The target is a CENP-V/GFA domain-containing protein from Gammaproteobacteria; the sequence shown may be one domain of it.

Target sequence: MNTGSCLCGKVTYQIKGALGDVRYCYCETCRKASGSAFSANAKIPQQHFTLLRGWESLSRYESRPGKYRYFCSCCGSPIYVTVREEPDLVRVRLGGLNFEPETAITAHMWVDEKPLWHVIHDDPPQYPDVYDGSLD

The site is a patch of strands with a short helical stretch beside it. Trp55 and Glu56 stand on the helical part. Leu51, Leu58, Arg60, Tyr70, Phe71 and Tyr80 lie on the strands, giving a largely greasy surface with a positive charge at Arg60 and a negative one at Glu56.

The binder is a nanobody, a single antibody domain that grips mainly through three loops, CDR1, CDR2 and CDR3. Residues are numbered sequentially along each chain.

Starting binder: QVQLQESGGGLVQAGGSLRLSCAASAAIFRTYIMGWYRQAPGKERAAAAAAFPDGVIYAADSVKGRFTISRDNAKNTVYLQMNSLKPEDTAVYYCAAKSLIIGGPSYWGQGTQVTVSS

Predicted starting complex, target first:
Amino acid sequence: MNTGSCLCGKVTYQIKGALGDVRYCYCETCRKASGSAFSANAKIPQQHFTLLRGWESLSRYESRPGKYRYFCSCCGSPIYVTVREEPDLVRVRLGGLNFEPETAITAHMWVDEKPLWHVIHDDPPQYPDVYDGSLD
Amino acid sequence: QVQLQESGGGLVQAGGSLRLSCAASAAIFRTYIMGWYRQAPGKERAAAAAAFPDGVIYAADSVKGRFTISRDNAKNTVYLQMNSLKPEDTAVYYCAAKSLIIGGPSYWGQGTQVTVSS
């Protein structure tokens, strides 16, 4: 069973199917939301994402009109993001997964905003901005 | 003043179906989690199902496959379709709206009785 959870364990979820296209985003908003040089994300169909426990502990922040960043209100762990323009998708934050996905990273996004203290050492393509639209 | 308007409860035989409705203001409906809780006699109130404004859903294990929560954005209404009802489903069902903002409020409906006869 492919599950994920927040740091405190109150929020748990299940992912069905493959994660598919895994991307790292280096934009300033993603860095501040993750507390890292980048966020690691996969877009999956909404019906493949199922909350198991702790839905009452989820809160969200609207980082731009129609973009909602969901997190655990108890421990702060980022869980997923939704975008109004993509109503059938959720963007899962990979840090909470309790399994090893068989998907490798496919792209680095917003590398023009990458902090100088971080260096990319792998081979996937690097894009200065968005590859496929609204990934900020 | 009432911000959540529930309807659809009643008496039904085991194996039957009911649909509960809960209407909310557009502002609450668009931004809050809309959910259904139930409280059986002598038991604590427990979550049965919830629908997030962006379409993510929760259903308790005891009702998975039998209960379906859905949203009608045109009517600002959430529905709980309850199929294959069992006597154990007998409870007062409460509509709830829970804020997704830290520290934000929750609102409760008055409750509607569902009774499943054997």
């Amino acid at each position: 069973m492919n599950t994920g959870s927040c740091l405190c364990g109150k929020v748990t979820y299940q992912i069905k199917g493959a994660l598919g296209d895994v991307r790292y985003c280096y934009c300033e908003t993603c860095r501040k939301a993750s507390g890292s040089a980048f966020s690691a994300n996969a877009k999956i169909p909404q019906q493949h994402f199922t909350l198991l426990r702790g839905w009452e502990s989820l809160s969200r922040y609207e980082s731009r009109p129609g973009k909602y960043r969901y997190f655990c209100s108890c421990c702060g762990s980022p869980i997923y993001v939704t975008v109004r323009e993509e109503p059938d998708l959720v963007r899962v934050r990979l840090g909470g997964l309790n399994f090893e996905p068989e998907t490798a990273i496919t792209a680095h996004m917003w590398v023009d905003e990458k902090p100088l203290w971080h260096v990319i050492h792998d081979d996937p393509p690097q894009y200065p901005d968005v590859y496929d639209g609204s990934l900020d | 003043q009432v911000q959540l308007q529930e309807s659809g409860g009643g008496l039904v035989q085991a194996g039957g179906s009911l649909r509960l409705s809960c209407a909310a203001s557009a502002a609450i409906f668009r931004t809050y989690i809309m959910g259904w809780y139930r409280q059986a006699p002598g038991k604590e109130r427990a979550a049965a199902a919830a629908a997030f404004p962006d379409g993510v859903i929760y259903a308790a294990d005891s009702v998975k496959g039998r209960f379906t929560i859905s949203r009608d954005n045109a009517k600002n209404t959430v529905y709980l379709q309850m199929n294959s009802l069992k006597p154990e489903d007998t409870a007062v069902y409460y509509c709830a709206a829970k804020s997704l903002i830290i520290g934000g409020p929750s609102y409760w409906g008055q409750g509607t009785q569902v009774t499943v006869s054997s």

Every structure below, and every gain, loss or tie, is a computed estimate and not a measurement.

In the starting pose, binder residues Ile33, Tyr37, Ala47 and Ala50 surround target Trp55. CDR2 lies along the strands, and CDR3 reaches Glu56, Arg60 and Phe71. Each trial changes the running best, which at first is this design.

**Problem.** Trial 1 combines I57F in CDR2 with K98I and I102W in CDR3. Ile57 only grazes target Leu51, Lys98 lies against Glu56, and Ile102 covers Phe71. Sort the trio into one of three bins: stronger binder, weaker binder, or no change.

**Solution.** Weaker binder, by a wide margin, in the predictions. The model finds no trustworthy placement for the variant, so there are no new contacts to read. One likely factor is that isoleucine gives up the positive charge lysine holds near Glu56. The running best stays as it is.

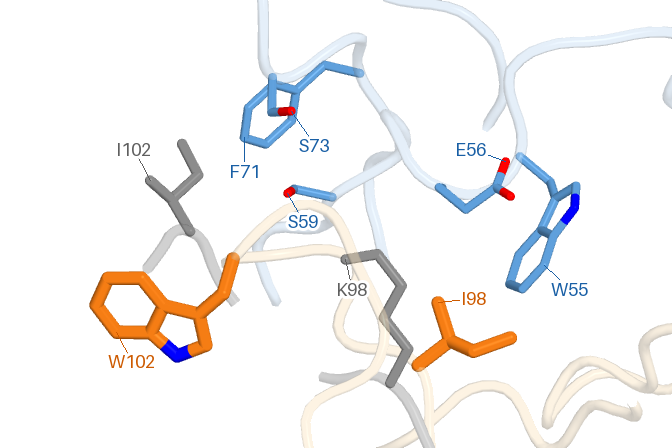
Close-up of K98I and I102W near target residues Trp55, Glu56, Ser59, Phe71 and Ser73, laid onto the earlier pose, with the old side chains gray, the new ones orange and the target blue. In every panel, a dashed line is a polar contact in that particular model; the text goes by what most predictions agree on, which may be fewer bonds.

**Problem.** Trial 2 pairs Y58W in CDR2 with L100D in CDR3. Tyr58 rests on target Leu52 and Trp55. Leu100 nestles against Ser59, Arg60 and Tyr70, and its backbone hydrogen-bonds with that of Arg60. After both mutations, does the binder bind the target more or less avidly?

**Solution.** Far less avidly, by prediction. Again the pose cannot be trusted. Aspartate is smaller than leucine and charged, so it probably loses the greasy packing, though Y58W may share the blame. The running best is unchanged.

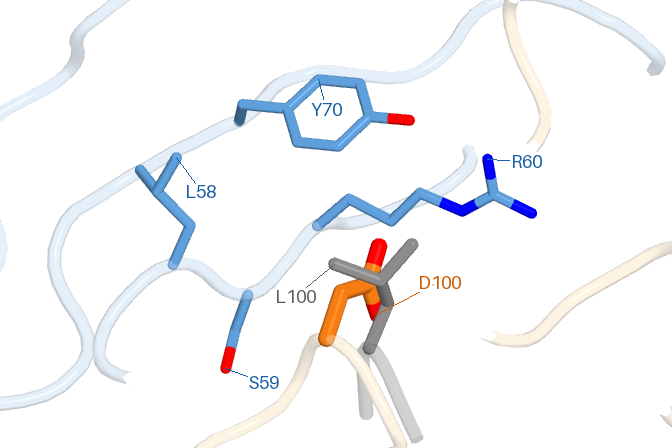
Close-up of L100D near target residues Leu58, Ser59, Arg60 and Tyr70, laid onto the earlier pose.

**Problem.** Trial 3 makes T31D in CDR1 and D54E in CDR2. Thr31 comes only loosely near target Arg60. Asp54 hydrogen-bonds to Tyr70 and Thr82 and rests on both, while its backbone bonds to Gln46. Which direction does the affinity for the target move?

**Solution.** Upward, in the predictions. Asp31 and Glu54 each form a salt bridge with Arg60, and the backbone of Arg30 now hydrogen-bonds to Arg60 too. Glu54 keeps its bonds to Gln46 and Tyr70 but gives up the one to Thr82. The likely reason is opposite charges meeting at Arg60. Both mutations carry forward.

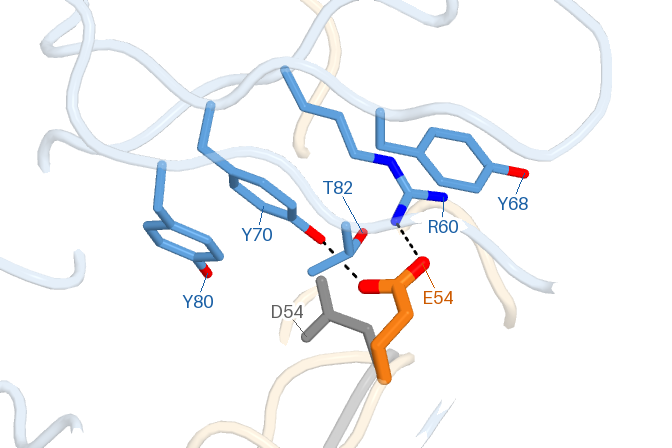
Close-up of D54E near target residues Arg60, Tyr68, Tyr70, Tyr80 and Thr82.

**Problem.** Trial 4 joins G55Y in CDR2 to L100F in CDR3. Gly55 lightly brushes target Gln46; Leu100 holds its place against Ser59, Arg60 and Tyr70. Is this variant predicted to strengthen or weaken binding to the target?

**Solution.** Predicted to weaken it greatly, with no dependable pose. Phenylalanine is as greasy as leucine but larger, so size may matter at position 100; the bulk added at 55 could matter equally. The running best stays.

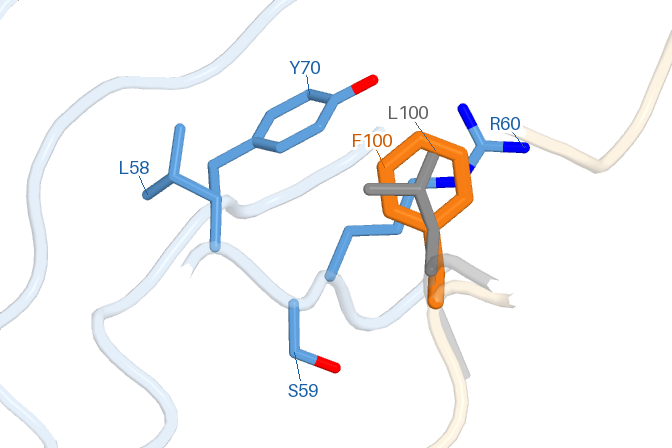
Close-up of L100F near target residues Leu58, Ser59, Arg60 and Tyr70.

**Problem.** Trial 5 sets V56E in CDR2 beside L100Y in CDR3. Val56 fills in against target Gln46, Phe49, Leu51 and Tyr80, and its backbone bonds to Gln46. Leu100 sits as before. What's the likely effect?

**Solution.** Likely a large loss in binding, and once more no pose to rely on. Glutamate puts a charge where valine meets mostly greasy neighbors, a plausible cost, but the pair cannot be separated. Nothing carries forward.

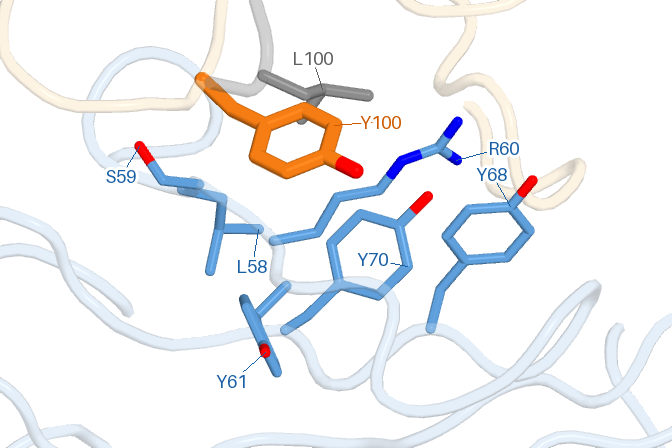
Close-up of L100Y near target residues Leu58, Ser59, Arg60, Tyr61, Tyr68 and Tyr70, laid onto the earlier pose.

**Problem.** Trial 6 brings Y58L in CDR2 with K98R and S106A in CDR3. Tyr58 rests on target Trp55. Lys98 lies against Glu56 and hydrogen-bonds to its backbone. Ser106 has no steady contact. Stronger binder, weaker binder, or no change?

**Solution.** Stronger binder, by prediction. Leu58 lies against Leu51, Arg53, Gly54 and Trp55. Arg98 covers Trp55 and Glu56, and its side chain bonds to the backbone of Trp55 and Leu58. Some contacts elsewhere disappear, including the Arg30 bond to Arg60. Arginine keeps lysine's positive charge near Glu56, which probably helps, but the gain belongs to the set. All three mutations carry forward.

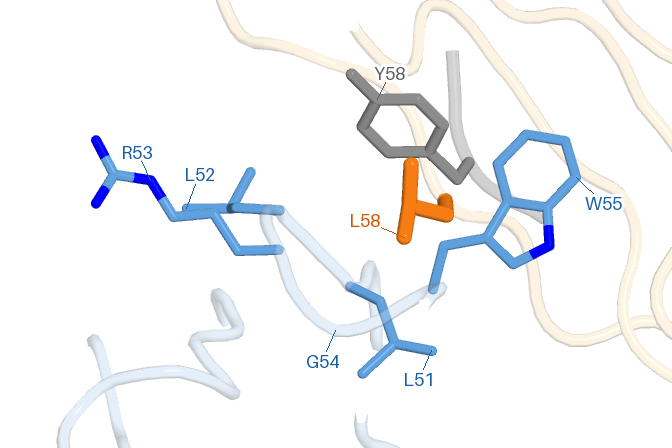
Close-up of Y58L near target residues Leu51, Leu52, Arg53, Gly54 and Trp55.

**Problem.** Trial 7 takes F52T in CDR2 with I101T and I102P in CDR3. Phe52 rests on target Leu51 and Leu58, Ile101 touches nothing steadily, and Ile102 covers Phe71. Does the binder now bind more or less avidly?

**Solution.** More avidly, it seems from the predictions. Thr52 makes only faint contact, as does Thr101 with Arg60. Pro102 rests on both Ser59 and Phe71, and Arg30 regains its backbone bond to Arg60. The contacts do not fully explain the gain, since position 52 itself touches less. The trio joins the running best.

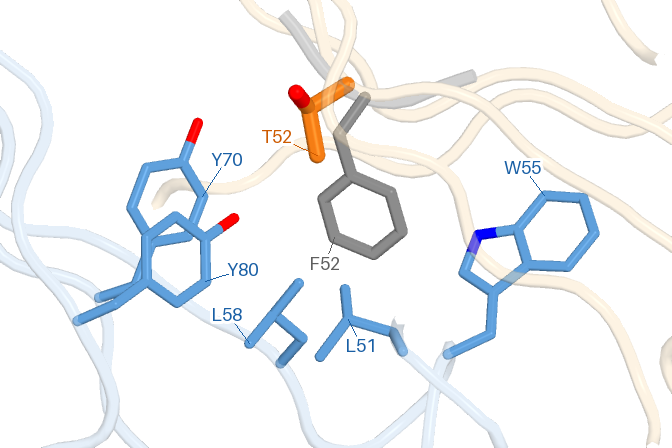
Close-up of F52T near target residues Leu51, Trp55, Leu58, Tyr70 and Tyr80.

**Problem.** Trial 8 tries P53A in CDR2 with L100F in CDR3. Pro53 skims target Arg60 and Tyr70. Leu100 now rests on Leu58, Arg60 and Tyr70, with its backbone pairing to Arg60 intact. Which direction does the affinity move?

**Solution.** Sharply downward, in the predictions, with no reliable pose. Phenylalanine's larger size at 100 is again a reasonable suspect, now with a different partner. The running best holds.

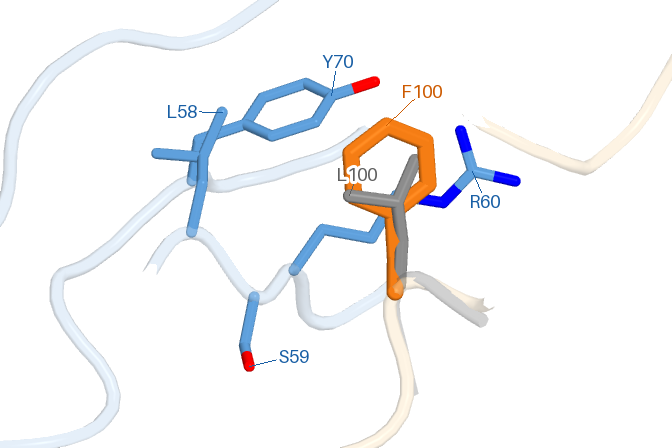
Close-up of L100F near target residues Leu58, Ser59, Arg60 and Tyr70.

**Problem.** Trial 9 makes R30K in CDR1 and E54D in CDR2. Arg30 bonds to target Arg60 through its backbone. Glu54 has its salt bridge with Arg60, a hydrogen bond to Tyr70, a backbone bond to Gln46 and packing on Thr82. Is the variant predicted to strengthen or weaken binding?

**Solution.** Neither; predicted binding stays about the same. Lys30 keeps the backbone bond. Asp54 loses the salt bridge but bonds to Thr82 as well as Tyr70, a trade that may roughly balance. The running best stays, with Arg30 and Glu54.

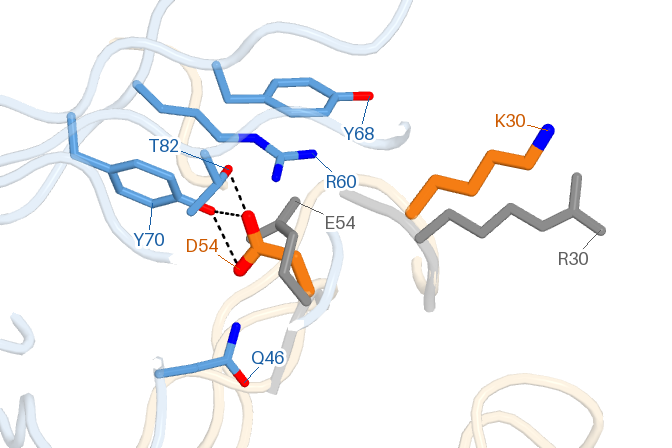
Close-up of R30K and E54D near target residues Gln46, Arg60, Tyr68, Tyr70 and Thr82.

**Problem.** Trial 10 combines G55I in CDR2 with A96I and P102A in CDR3. Gly55 brushes target Gln46, Ala96 rests on Trp55, and Pro102 covers Ser59 and Phe71. What's the likely effect?

**Solution.** Likely a large loss in binding. Ile55 gains packing on Gln46 and Ile96 keeps Trp55, but Ala102 reaches only Phe71. Elsewhere, Ala59 loses its backbone bond to Leu51. Alanine's smaller side chain may cover too little, though no single mutation can be blamed. The running best stays.

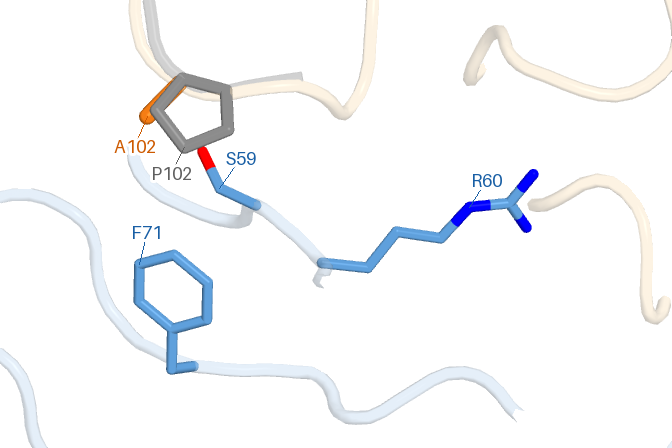
Close-up of P102A near target residues Ser59, Arg60 and Phe71.

**Problem.** Trial 11 puts G35E in CDR1 alongside P53H in CDR2. Gly35 sits at the edge of target Trp55, and Pro53 skims Arg60 and Tyr70. Stronger binder, weaker binder, or no change?

**Solution.** Weaker binder, by a large predicted margin, and without a believable pose. Glutamate brings bulk and charge close to a greasy tryptophan, a likely problem, but P53H is untested alone. No change is kept.

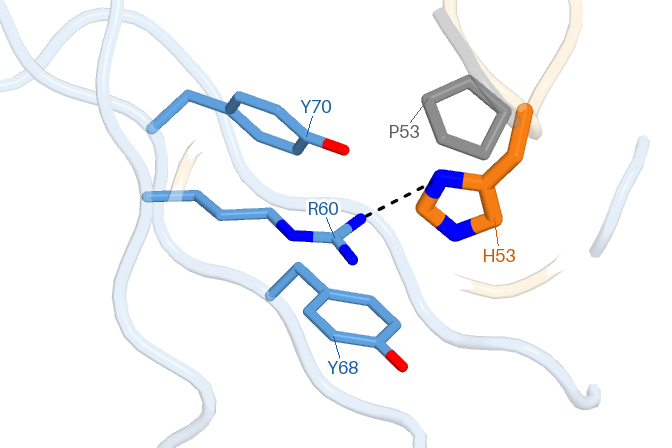
Close-up of P53H near target residues Arg60, Tyr68 and Tyr70.

**Problem.** Trial 12 makes G55L and I57L, both in CDR2. Gly55 brushes target Gln46, while Ile57 shares a backbone-to-backbone hydrogen bond with Leu51. Does the binder bind more or less avidly?

**Solution.** Less avidly, it seems from the predictions. Leu57 keeps its backbone bond, and the backbone of Leu55 gains one to Gln46. Yet Asp31 loses its salt bridge with Arg60, and that lost charge pairing is the clearest clue. The running best stays.

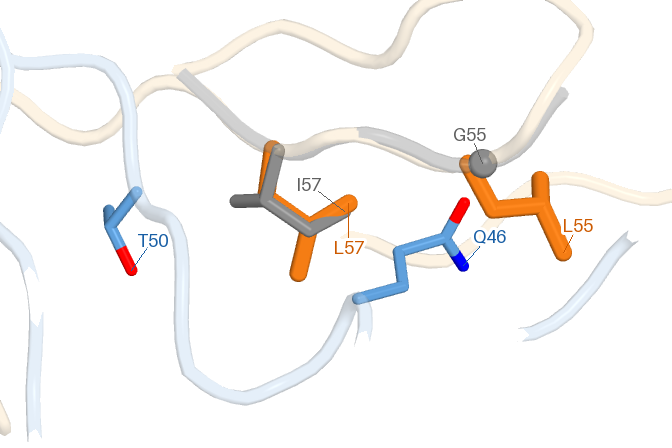
Close-up of G55L and I57L near target residues Gln46 and Thr50.

**Problem.** Trial 13 pairs I33L in CDR1 with V56P in CDR2. Ile33 rests on target Trp55; Val56 touches Gln46, Phe49, Leu51 and Tyr80. Which direction does the affinity move?

**Solution.** Downward, by prediction. Leu33 still rests on Trp55, but Pro56 reaches only Tyr80, and the backbone of Glu54 loses its bond to Gln46. Reduced greasy contact at 56 is the likelier cause. The running best is untouched.

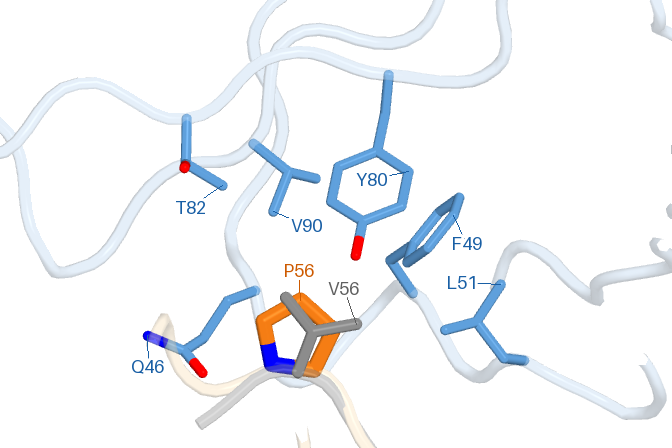
Close-up of V56P near target residues Gln46, Phe49, Leu51, Tyr80, Thr82 and Val90.

**Problem.** Trial 14 reverses an earlier change with D31T in CDR1 and adds V56Y in CDR2. Asp31 holds a salt bridge with target Arg60, and Val56 has the same four neighbors as before. Is this predicted to strengthen or weaken binding?

**Solution.** Predicted to weaken it greatly. Tyr56 still touches Gln46, Phe49 and Leu51, swapping Tyr80 for Val90. Uncharged Thr31 cannot form the salt bridge, and the backbone bonds from Arg30 and Glu54 vanish as well. Losing the charge pair probably contributes. The running best stays.

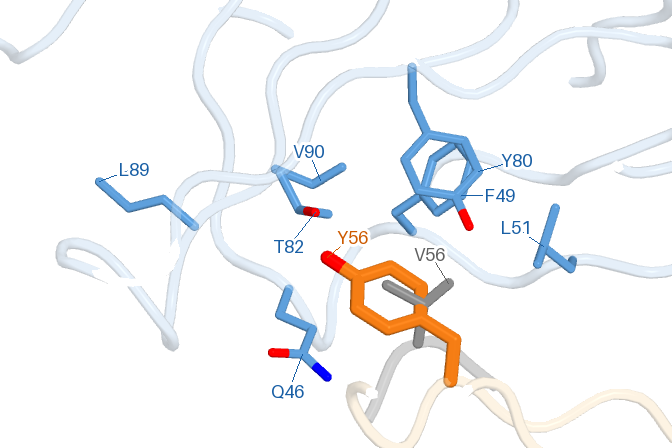
Close-up of V56Y near target residues Gln46, Phe49, Leu51, Tyr80, Thr82, Leu89 and Val90.

**Problem.** Trial 15 makes R98S and L100E, both in CDR3. Arg98 lies on target Glu56 and bonds to the backbone of Trp55 and Leu58. Leu100 rests on Leu58, Arg60 and Tyr70. What's the likely effect?

**Solution.** Likely a large loss in binding, with no firm pose. Serine is short and uncharged, so it probably cannot replace arginine's reach; glutamate at 100 may hurt too. The running best remains.

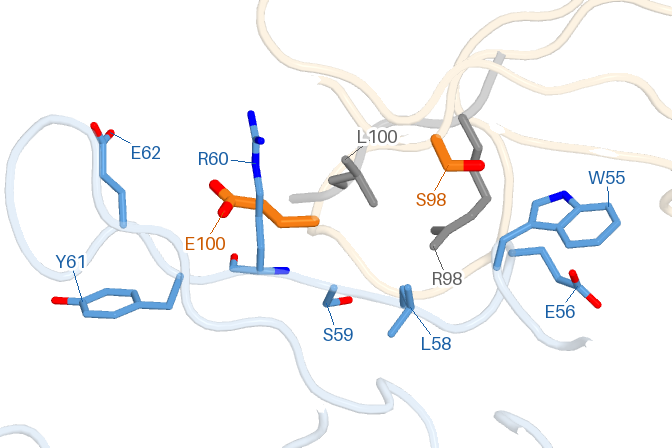
Close-up of R98S and L100E near target residues Trp55, Glu56, Leu58, Ser59, Arg60, Tyr61 and Glu62, laid onto the earlier pose.

**Problem.** Trial 16 restores the starting residue with T52F in CDR2 and adds R98F in CDR3. Thr52 has faint contact with target Leu58, Tyr70 and Tyr80, and Arg98 is placed as in the previous trial. Stronger binder, weaker binder, or no change?

**Solution.** Weaker binder, by a wide predicted margin. Phe52 gains packing on Leu58 and Tyr70, and Phe98 still covers Glu56, but the whole pose shifts, and Ile33 and Tyr37 come away from Trp55. Phenylalanine's side chain cannot make arginine's hydrogen bonds, a likely part of the loss. The running best stands.

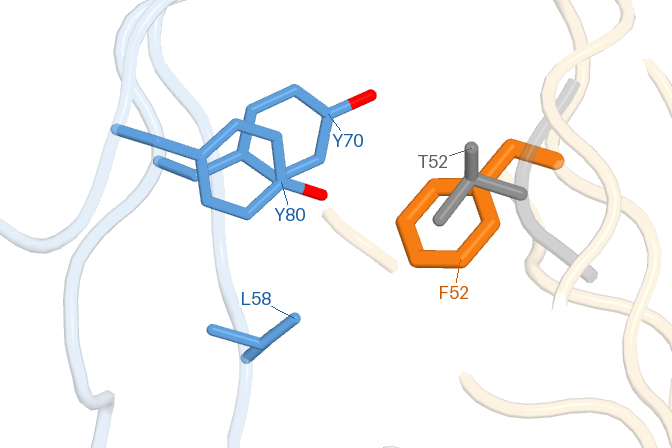
Close-up of T52F near target residues Leu58, Tyr70 and Tyr80.

The overall best is therefore the design reached in trial 7, predicted to bind far better than the start. It carries T31D, F52T, D54E, Y58L, K98R, I101T, I102P and S106A.

Final binder: QVQLQESGGGLVQAGGSLRLSCAASAAIFRDYIMGWYRQAPGKERAAAAAATPEGVILAADSVKGRFTISRDNAKNTVYLQMNSLKPEDTAVYYCAARSLTPGGPAYWGQGTQVTVSS

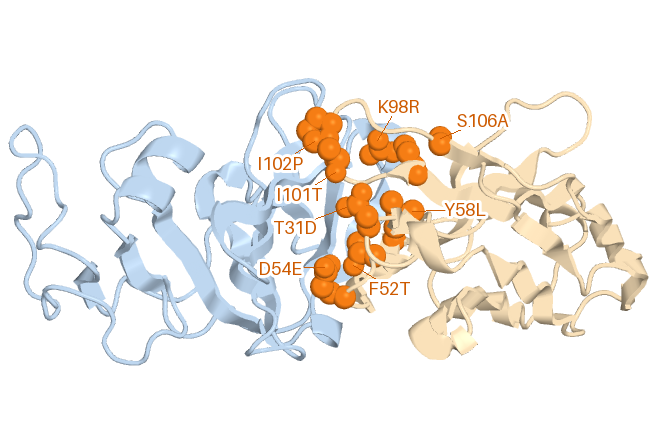
The whole final complex, with the target pale blue, the binder pale orange and the side chains that differ from the start shown as orange spheres.

What does this target want from a binder? The predictions favor a snug greasy cluster around target Trp55, built by Ile33, Tyr37, Ala47, Ala50, Leu58 and Ala96. They favor a negative charge facing Arg60: Asp31 arrives in a winning pair, and removing it accompanies a large loss. At position 54, aspartate and glutamate look about equally good.

Position 98 calls for a long, positive side chain near Glu56; lysine serves, arginine comes in with a gain, and isoleucine, serine and phenylalanine all appear in large losses. Position 100 favors leucine: aspartate, glutamate, phenylalanine and tyrosine all fall far behind, though always with a partner mutation. Position 56 favors valine over glutamate, proline or tyrosine, with the same caution. Proline at 102 arrives with a gain, while tryptophan and alanine there appear in losing sets.

Finally, the predictions advise against filling Gly55, since tyrosine, isoleucine and leucine all sit in losing combinations, and against replacing Pro53 or Gly35 without testing each change alone.